Side-chain replacements in a minibinder against CsbD

The target was general stress protein CsbD from Mycobacteriales, or possibly one domain of it: MVSKFERNKDLAQEVVSSAAEHVGEIAKIITNAVVDVTRQIGEIATDAFEMREAAQRAEQDQARNADQDPETH

The starting binder was: NDDDDDLIKRSIASLIASKVNKLLTKTATNIINKVRKITPDPDIIAFVVKIVAFIDSKIMSLVSLIIIAILNDD

In silico complex, binder last:
């Protein structure tokens, strides 16, 4: 007959092992998602800088065209 | 011209917020769905939801700093 102490010890070990397995799998899921989000935020930031540069270039082209459109020569 | 420049800045800010919000929503859904496949335990799922919400809050704070930098750099 298994003693009450040995039964409780075996049950505690099973619960700890199951929890550790879940934490590991969940940690992998969250870590992979954070890495992917970080990469995609970098892409969004790059796109935002490219949009700002394009707007600045359009303003330069508009100012240059305004200077050239008047017949100053 | 100040009105046009402000409109461009707000359009860029809105685009960043929209793309990040969509990304975080999709990522949160994917995380929760994957966790549900590992365990249906509602206590574990609730804990993961809290972790994801905390991470989302920190990411949105960072994004807000980026938006402010873009708006003030002009």
């Amino acid at each position: 007959m298994v003693s009450k102490f040995e039964r409780n010890k075996d049950l505690a070990q099973e619960v700890v092992s199951s929890a550790a397995e879940h934490v590991g799998e969940i940690a992998k899921i969250i870590t992979n998602a954070v890495v992917d989000v970080t990469r995609q935020i970098g892409e969004i930031a790059t796109d935002a800088f490219e949009m700002r540069e394009a707007a600045q270039r359009a303003e330069q082209d508009q100012a240059r065209n305004a200077d050239q459109d008047p017949e100053t020569h | 011209n100040d009105d046009d420049d402000d409109l461009i800045k707000r359009s860029i800010a809105s685009l960043i917020a929209s793309k990040v919000n969509k990304l975080l929503t999709k990522t949160a859904t994917n995380i929760i769905n994957k966790v549900r496949k590992i365990t249906p335990d509602p206590d574990i799922i609730a804990f993961v939801v809290k972790i994801v919400a905390f991470i989302d809050s920190k990411i949105m704070s960072l994004v807000s700093l980026i938006i402010i930098a873009i708006l003030n750099d002009d």

Nothing was measured in a laboratory: the structures were predicted, and every outcome rests on a computed score for the interface.

The first design changed Leu15 to Val and Lys19 to Leu in the binder's first helix, where they had rested against target Met51 and Ile44, respectively. Predicted binding was reduced, and the starting sequence remained the current lead. The variant could not be placed reliably on the target. A shorter side chain at 15 or the lost charge at 19 may have been responsible.

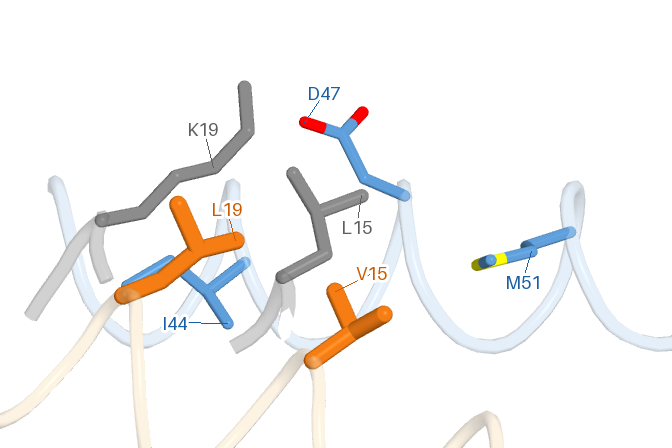
Leu15 to Val and Lys19 to Leu near target Ile44, Asp47 and Met51, with old side chains gray, new ones orange and target residues blue. In every panel, a dashed line is a polar contact in that particular model; some don't hold up in repeat predictions, and the text doesn't count them.

Next came Asn1 to Ser at the binder's tip and Leu62 to Glu in its second helix. Neither original residue had a lasting contact with the target. Computed binding went up, making this the current lead. The new residues made no lasting contact either, so the interface offered no explanation.

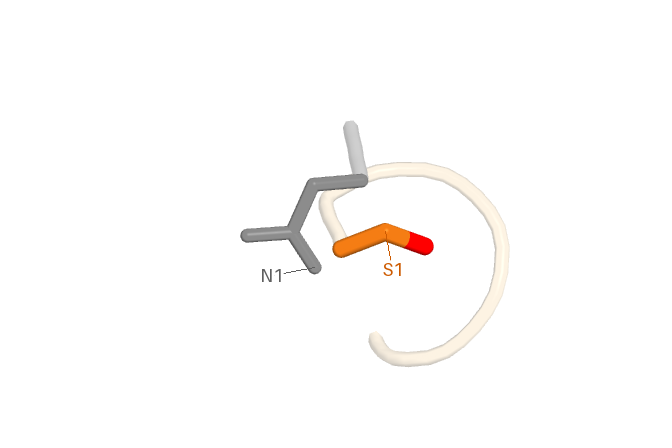
Asn1 to Ser, with no target residue near enough to draw.

Ile12 to Lys altered a first-helix residue that lay against target Ala48 and Arg52. The design ranked far worse and was dropped. No dependable binding arrangement emerged. Lysine probably disrupted the nonpolar packing while bringing a positive charge close to the target's arginine.

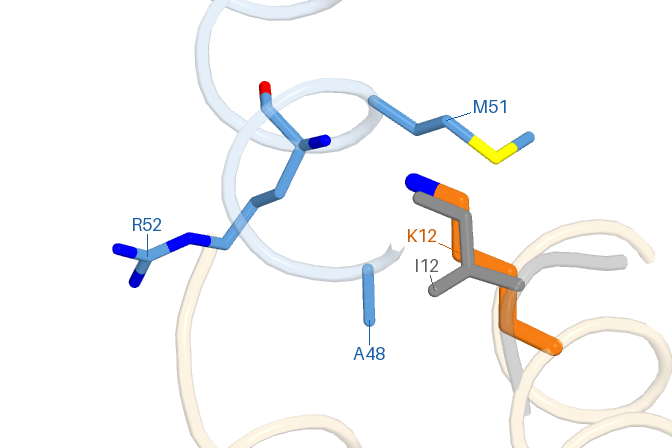
Ile12 to Lys beside target Ala48, Met51 and Arg52.

The following design combined Ile16 to Lys with Ile44 to Lys. Binder Ile16 had sat against target Ile44 and Ala48, while the binder's own Ile44, in the second helix, only grazed target His22 and Ile26. Predicted binding was greatly reduced, and the pair was discarded. The binder's position became uncertain. Burying a charge at 16 is a plausible cause, though the other lysine may have contributed.

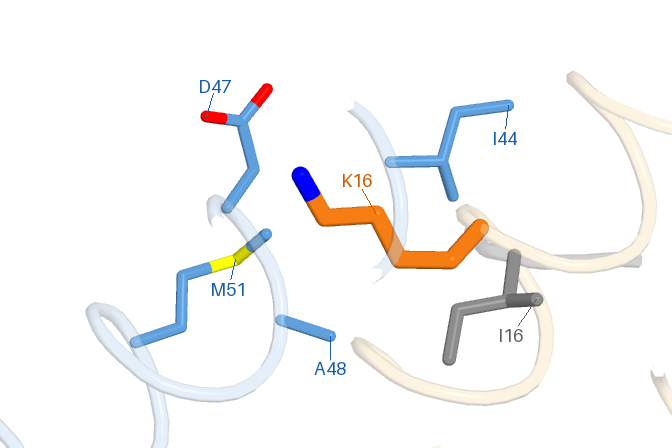
Ile16 to Lys, overlaid on the earlier design's pose, with target Ile44, Asp47, Ala48 and Met51.

Ile31 to Val was paired with Met60 to Arg. Ile31, in the first helix, had touched target Ile29 and Ala33, while Met60, in the second, had no regular partner on the target. This design was superior by the score and became the current lead. Val31 kept only the Ile29 contact, and Arg60 made none. Elsewhere, binder Leu24 met target Val37, Ser1 formed a backbone hydrogen bond with target Glu59, and Lys9 approached the like charge of target Arg52. A small shift in seating may have helped, but neither replacement could be credited alone.

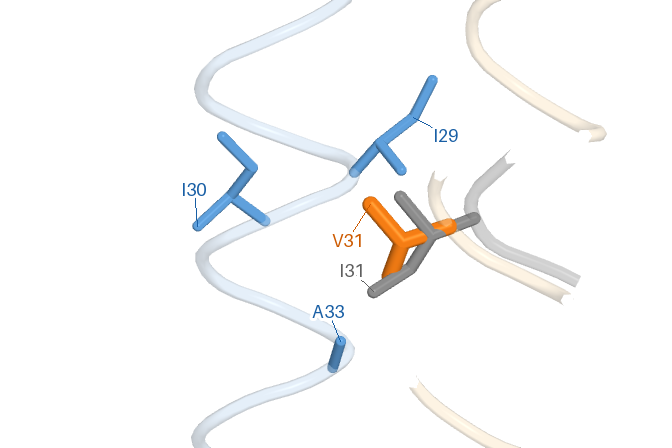
Ile31 to Val near target Ile29, Ile30 and Ala33.

Leu24 to Ile then changed the first-helix residue that had just reached target Val37. Computed binding went down, so leucine stayed. Ile24 had no persistent contact with the target. The two residues are equal in size, but isoleucine branches closer to the backbone, and that shape apparently could not keep the contact.

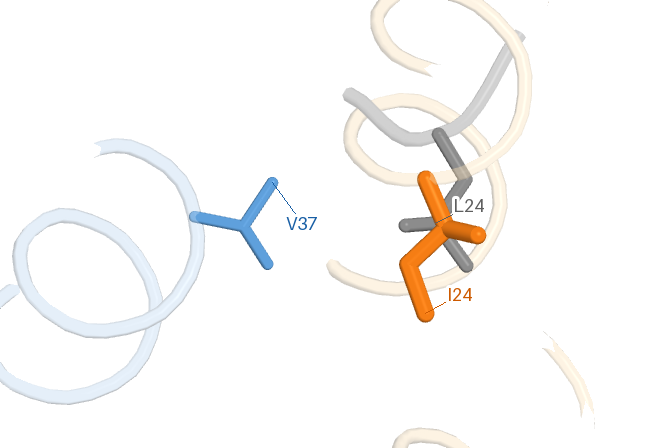
Leu24 to Ile beside target Val37.

Another design made Leu23 to Phe and Ile59 to Val. Leu23 had leaned on target Val37 and Gln40, and Ile59 had met that same valine from the second helix. The result was far inferior by the score and was set aside. Both positions kept their partners, and Phe23 added target Asp36. Binder Lys19 gained a salt bridge to target Asp47, and Ile70 reached target Ala45 and Ala48. However, Ile12 lost target Arg52 and Leu15 lost target Met51. The bulky ring may have levered the first helix out of place, although Val59 was not tested separately.

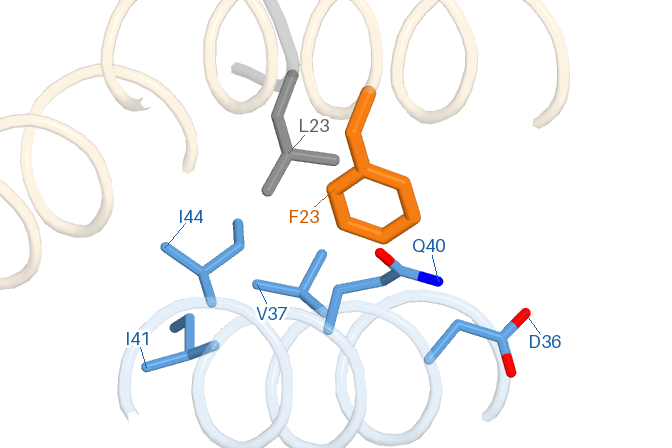
Leu23 to Phe among target Asp36, Val37, Gln40, Ile41 and Ile44.

Ile12 to Pro and Leu23 to His changed two first-helix residues, one touching target Ala48 and Arg52, the other target Val37 and Gln40. Computed binding fell steeply, and neither was kept. The prediction settled on no trustworthy complex. Proline interrupts a helix's backbone hydrogen bonds, and histidine put a polar ring on a largely nonpolar patch, so either could have been costly.

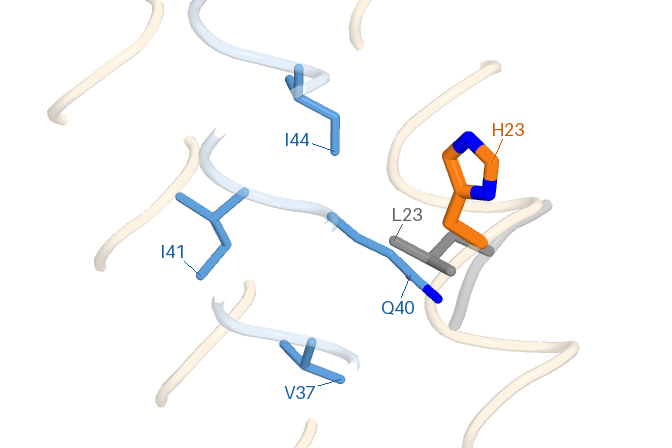
Leu23 to His near target Val37, Gln40, Ile41 and Ile44.

Ile16 to Val removed one carbon from a side chain lying against target Ile44 and Ala48. Predicted binding was improved, and this became the current lead. Val16 retained only the Ile44 contact, and binder Thr27 lost target Ala33. In the second helix, though, Ile66 met target Ala45, Ile70 met target Ala48, and Ala69 made a backbone hydrogen bond with target Arg52. Binder Lys9 also lost its like-charge encounter with that arginine. A smaller, still nonpolar residue probably let the second helix settle closer.

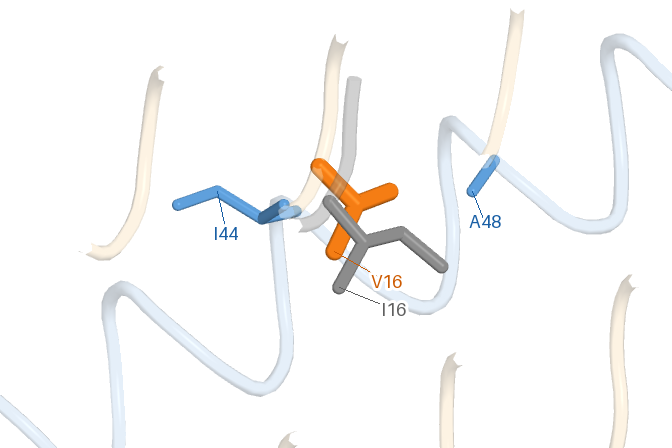
Ile16 to Val beside target Ile44 and Ala48.

In the binder's second helix, Ile44 to Thr replaced a residue that only brushed target His22 and Ile26. Predicted binding was essentially unchanged, and the current lead stood. Thr44 still grazed Ile26. This position seemed peripheral enough to accept a small polar group.

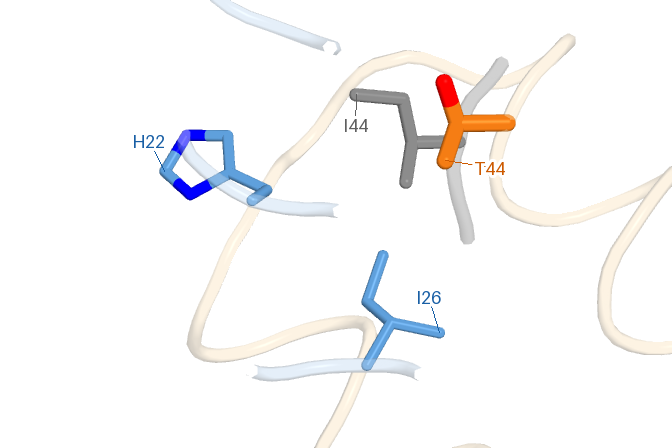
Binder Ile44 to Thr near target His22 and Ile26.

Ile8 to Ala and Ile12 to Val shortened two first-helix side chains. Ile8 had rested on target Ala55, and Ile12 now spanned target Ala48, Met51 and Arg52. The design ranked worse and was not pursued. Ala8 hardly reached Ala55, and Val12 lost Arg52. Thinner nonpolar packing was the likely cost, though each replacement's share was unclear.

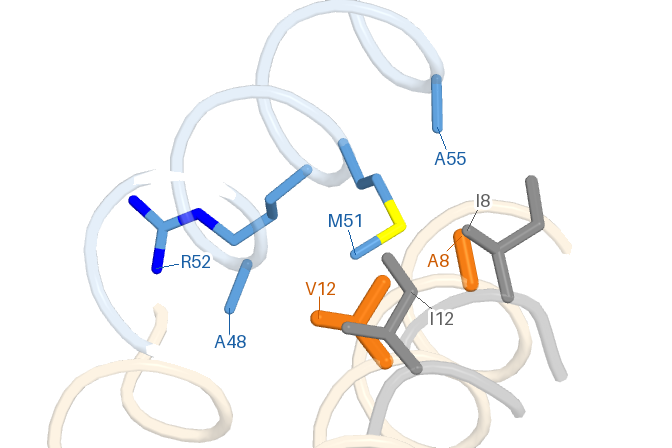
Ile8 to Ala and Ile12 to Val facing target Ala48, Met51, Arg52 and Ala55.

Lys34 to Gln was tried with Pro42 to Asp. Lys34, in the first helix, had lain along target Ile29, while Pro42, in the second, had no stable target contact. Computed binding held about level, and neither was adopted. Gln34 kept the Ile29 contact and Asp42 found no partner, leaving the interface much as before.

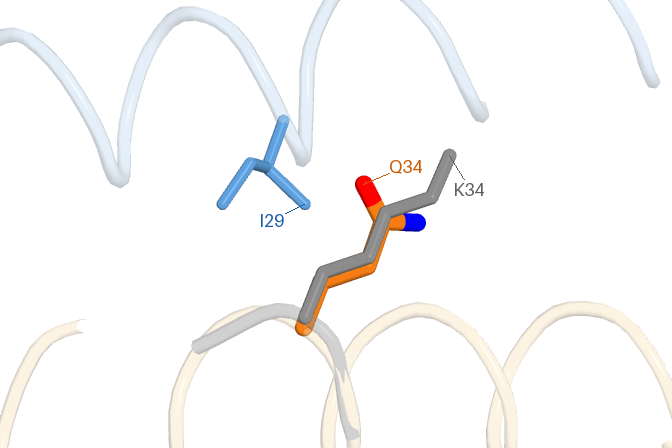
Lys34 to Gln beside target Ile29.

Ser18 to Arg changed a first-helix residue that did not consistently touch the target. The design ranked about the same, so serine stayed. Arginine made no lasting contact either, suggesting that its size and charge were accommodated away from the interface.

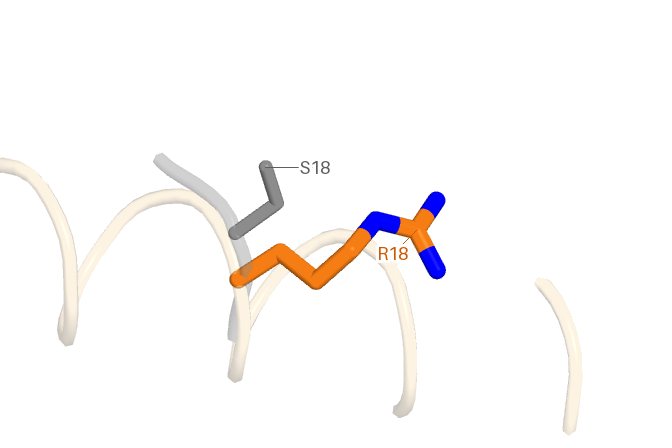
Ser18 to Arg, with no target residue close enough to show.

Val20 to Ala was then combined with Lys34 to Gln. Val20, in the first helix, had skimmed target Ile41 and Ile44, and Lys34 had touched target Ile29. The pair was comparable by the score and was not carried forward. Both new residues kept those contacts, while binder Leu23 gained target Ile41 and Leu24 lost target Val37. The gain and loss may have balanced.

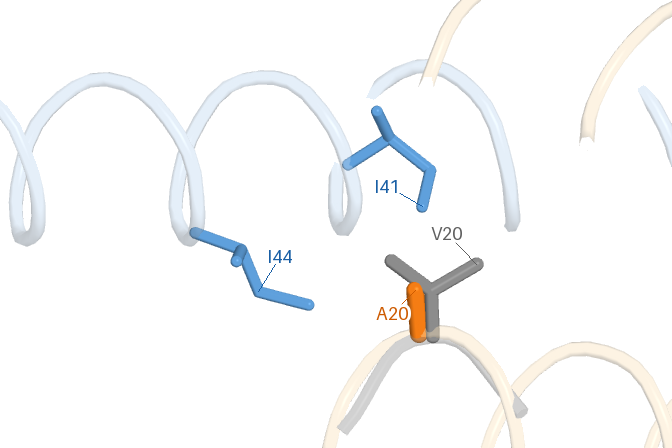
Val20 to Ala near target Ile41 and Ile44.

Val20 to Ala was also made alone, again trimming the side chain in light contact with target Ile41 and Ile44. Predicted binding hardly moved, and valine was retained. The same exchange of contacts appeared at binder Leu23 and Leu24, tying that rearrangement to Ala20.

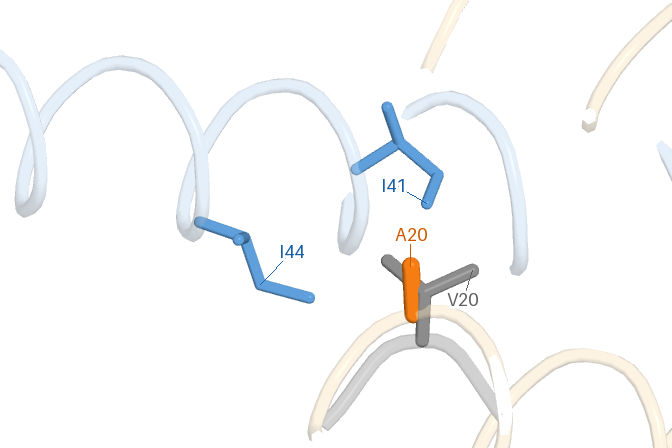
Val20 to Ala, made singly, facing target Ile41 and Ile44.

Val16 to Arg came with Ala69 to Leu. Val16 had touched target Ile44, and Ala69 had nestled against target Phe49 while its backbone bonded to target Arg52. Computed binding went down sharply, and the current lead was kept. No convincing placement was found. Arginine probably suited the nonpolar site at 16 poorly, as suspected for lysine, and Leu69 may have crowded the target too.

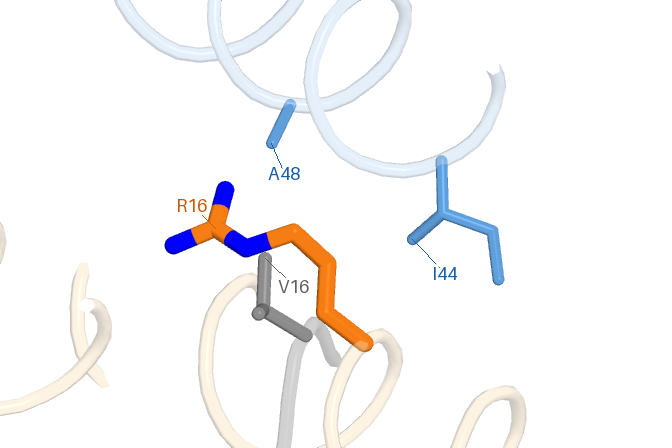
Val16 to Arg beside target Ile44 and Ala48.

Lys34 to Gln by itself changed only the residue lying along target Ile29. Predicted binding was about unchanged, and lysine stayed. Glutamine again preserved the contact, which seemingly relied on the side chain's carbon stem rather than its charge.

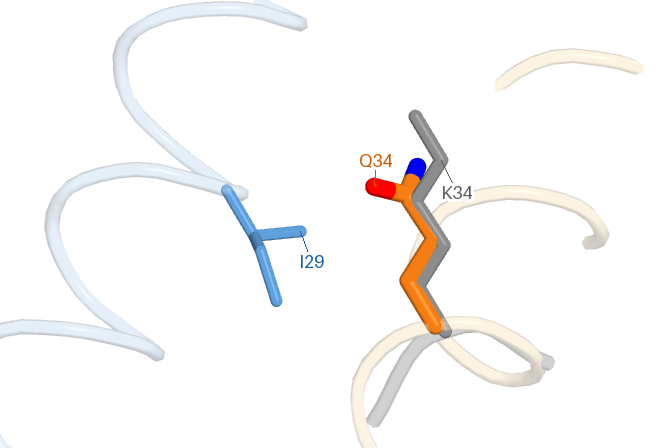
Lys34 to Gln, made singly, next to target Ile29.

Asn72 to Ser and Asp74 to Asn altered the binder's C-terminal end. Asn72 had no regular target contact, and Asp74 only glanced off target Arg52. The design ranked alongside the current lead without replacing it. Ser72 stayed clear of the target, and Asn74 lightly touched target Phe49 and Arg52, so the terminal aspartate's charge appeared to matter little.

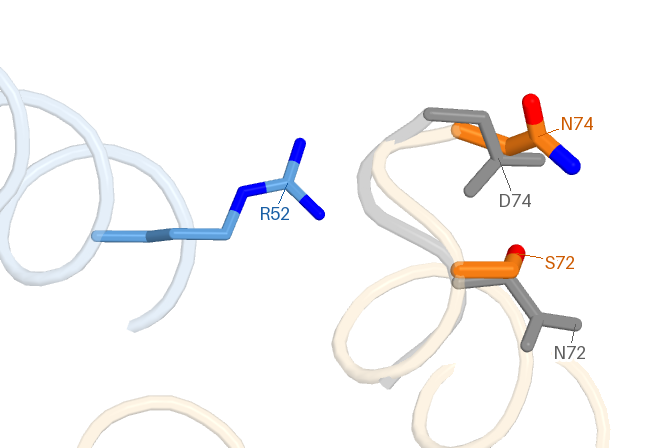
Asn72 to Ser and Asp74 to Asn, with target Arg52.

The best design overall carried Asn1 to Ser, Ile16 to Val, Ile31 to Val, Met60 to Arg and Leu62 to Glu. It ranked far better than the start, and its interface was predicted with confidence.

Its sequence was: SDDDDDLIKRSIASLVASKVNKLLTKTATNVINKVRKITPDPDIIAFVVKIVAFIDSKIRSEVSLIIIAILNDD

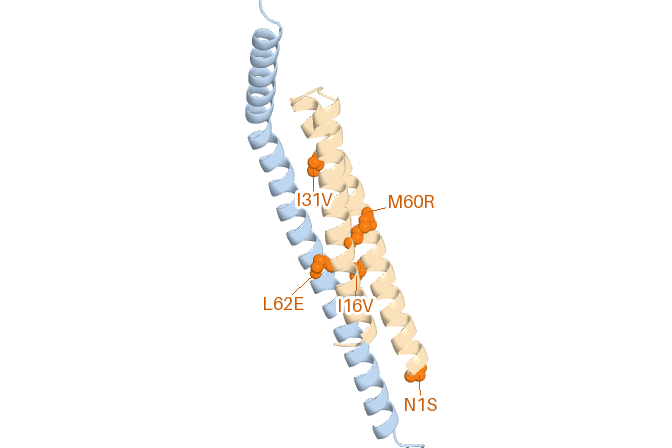
The final complex, with the target pale blue, the binder pale orange and side chains that differ from the start as orange spheres.

The predictions favor a binder that covers the target's largely nonpolar helical face with closely fitted aliphatic side chains. In the first helix, that means isoleucine at 8 and 12 against the target stretch from Ala48 to Ala55, leucine at 15 against target Met51, the smaller valine at 16 against target Ile44, and leucines at 23 and 24 against target Val37. The evidence is most direct at 12, 16 and 24, which were changed singly. Binder Val31, Val35 and Ile38 extend the cover over target Ile26 and Ile29. The second helix adds nonpolar contacts from 48, 55, 59, 63, 66, 69 and 70, while target Arg52 receives backbone hydrogen bonds from 69 and 70 and a salt bridge from Asp73, though most of these positions were never varied.

The predictions argue against lysine at 12, isoleucine at 24 and shortening 8 and 12 together. On the weaker evidence of paired replacements, they also disfavor positive charge at 16, proline at 12, rings at 23, and valine at 15 combined with leucine at 19. Binder positions 18, 20, 34, 42, 44, 72 and 74 tolerated the replacements tried, with little change in computed binding.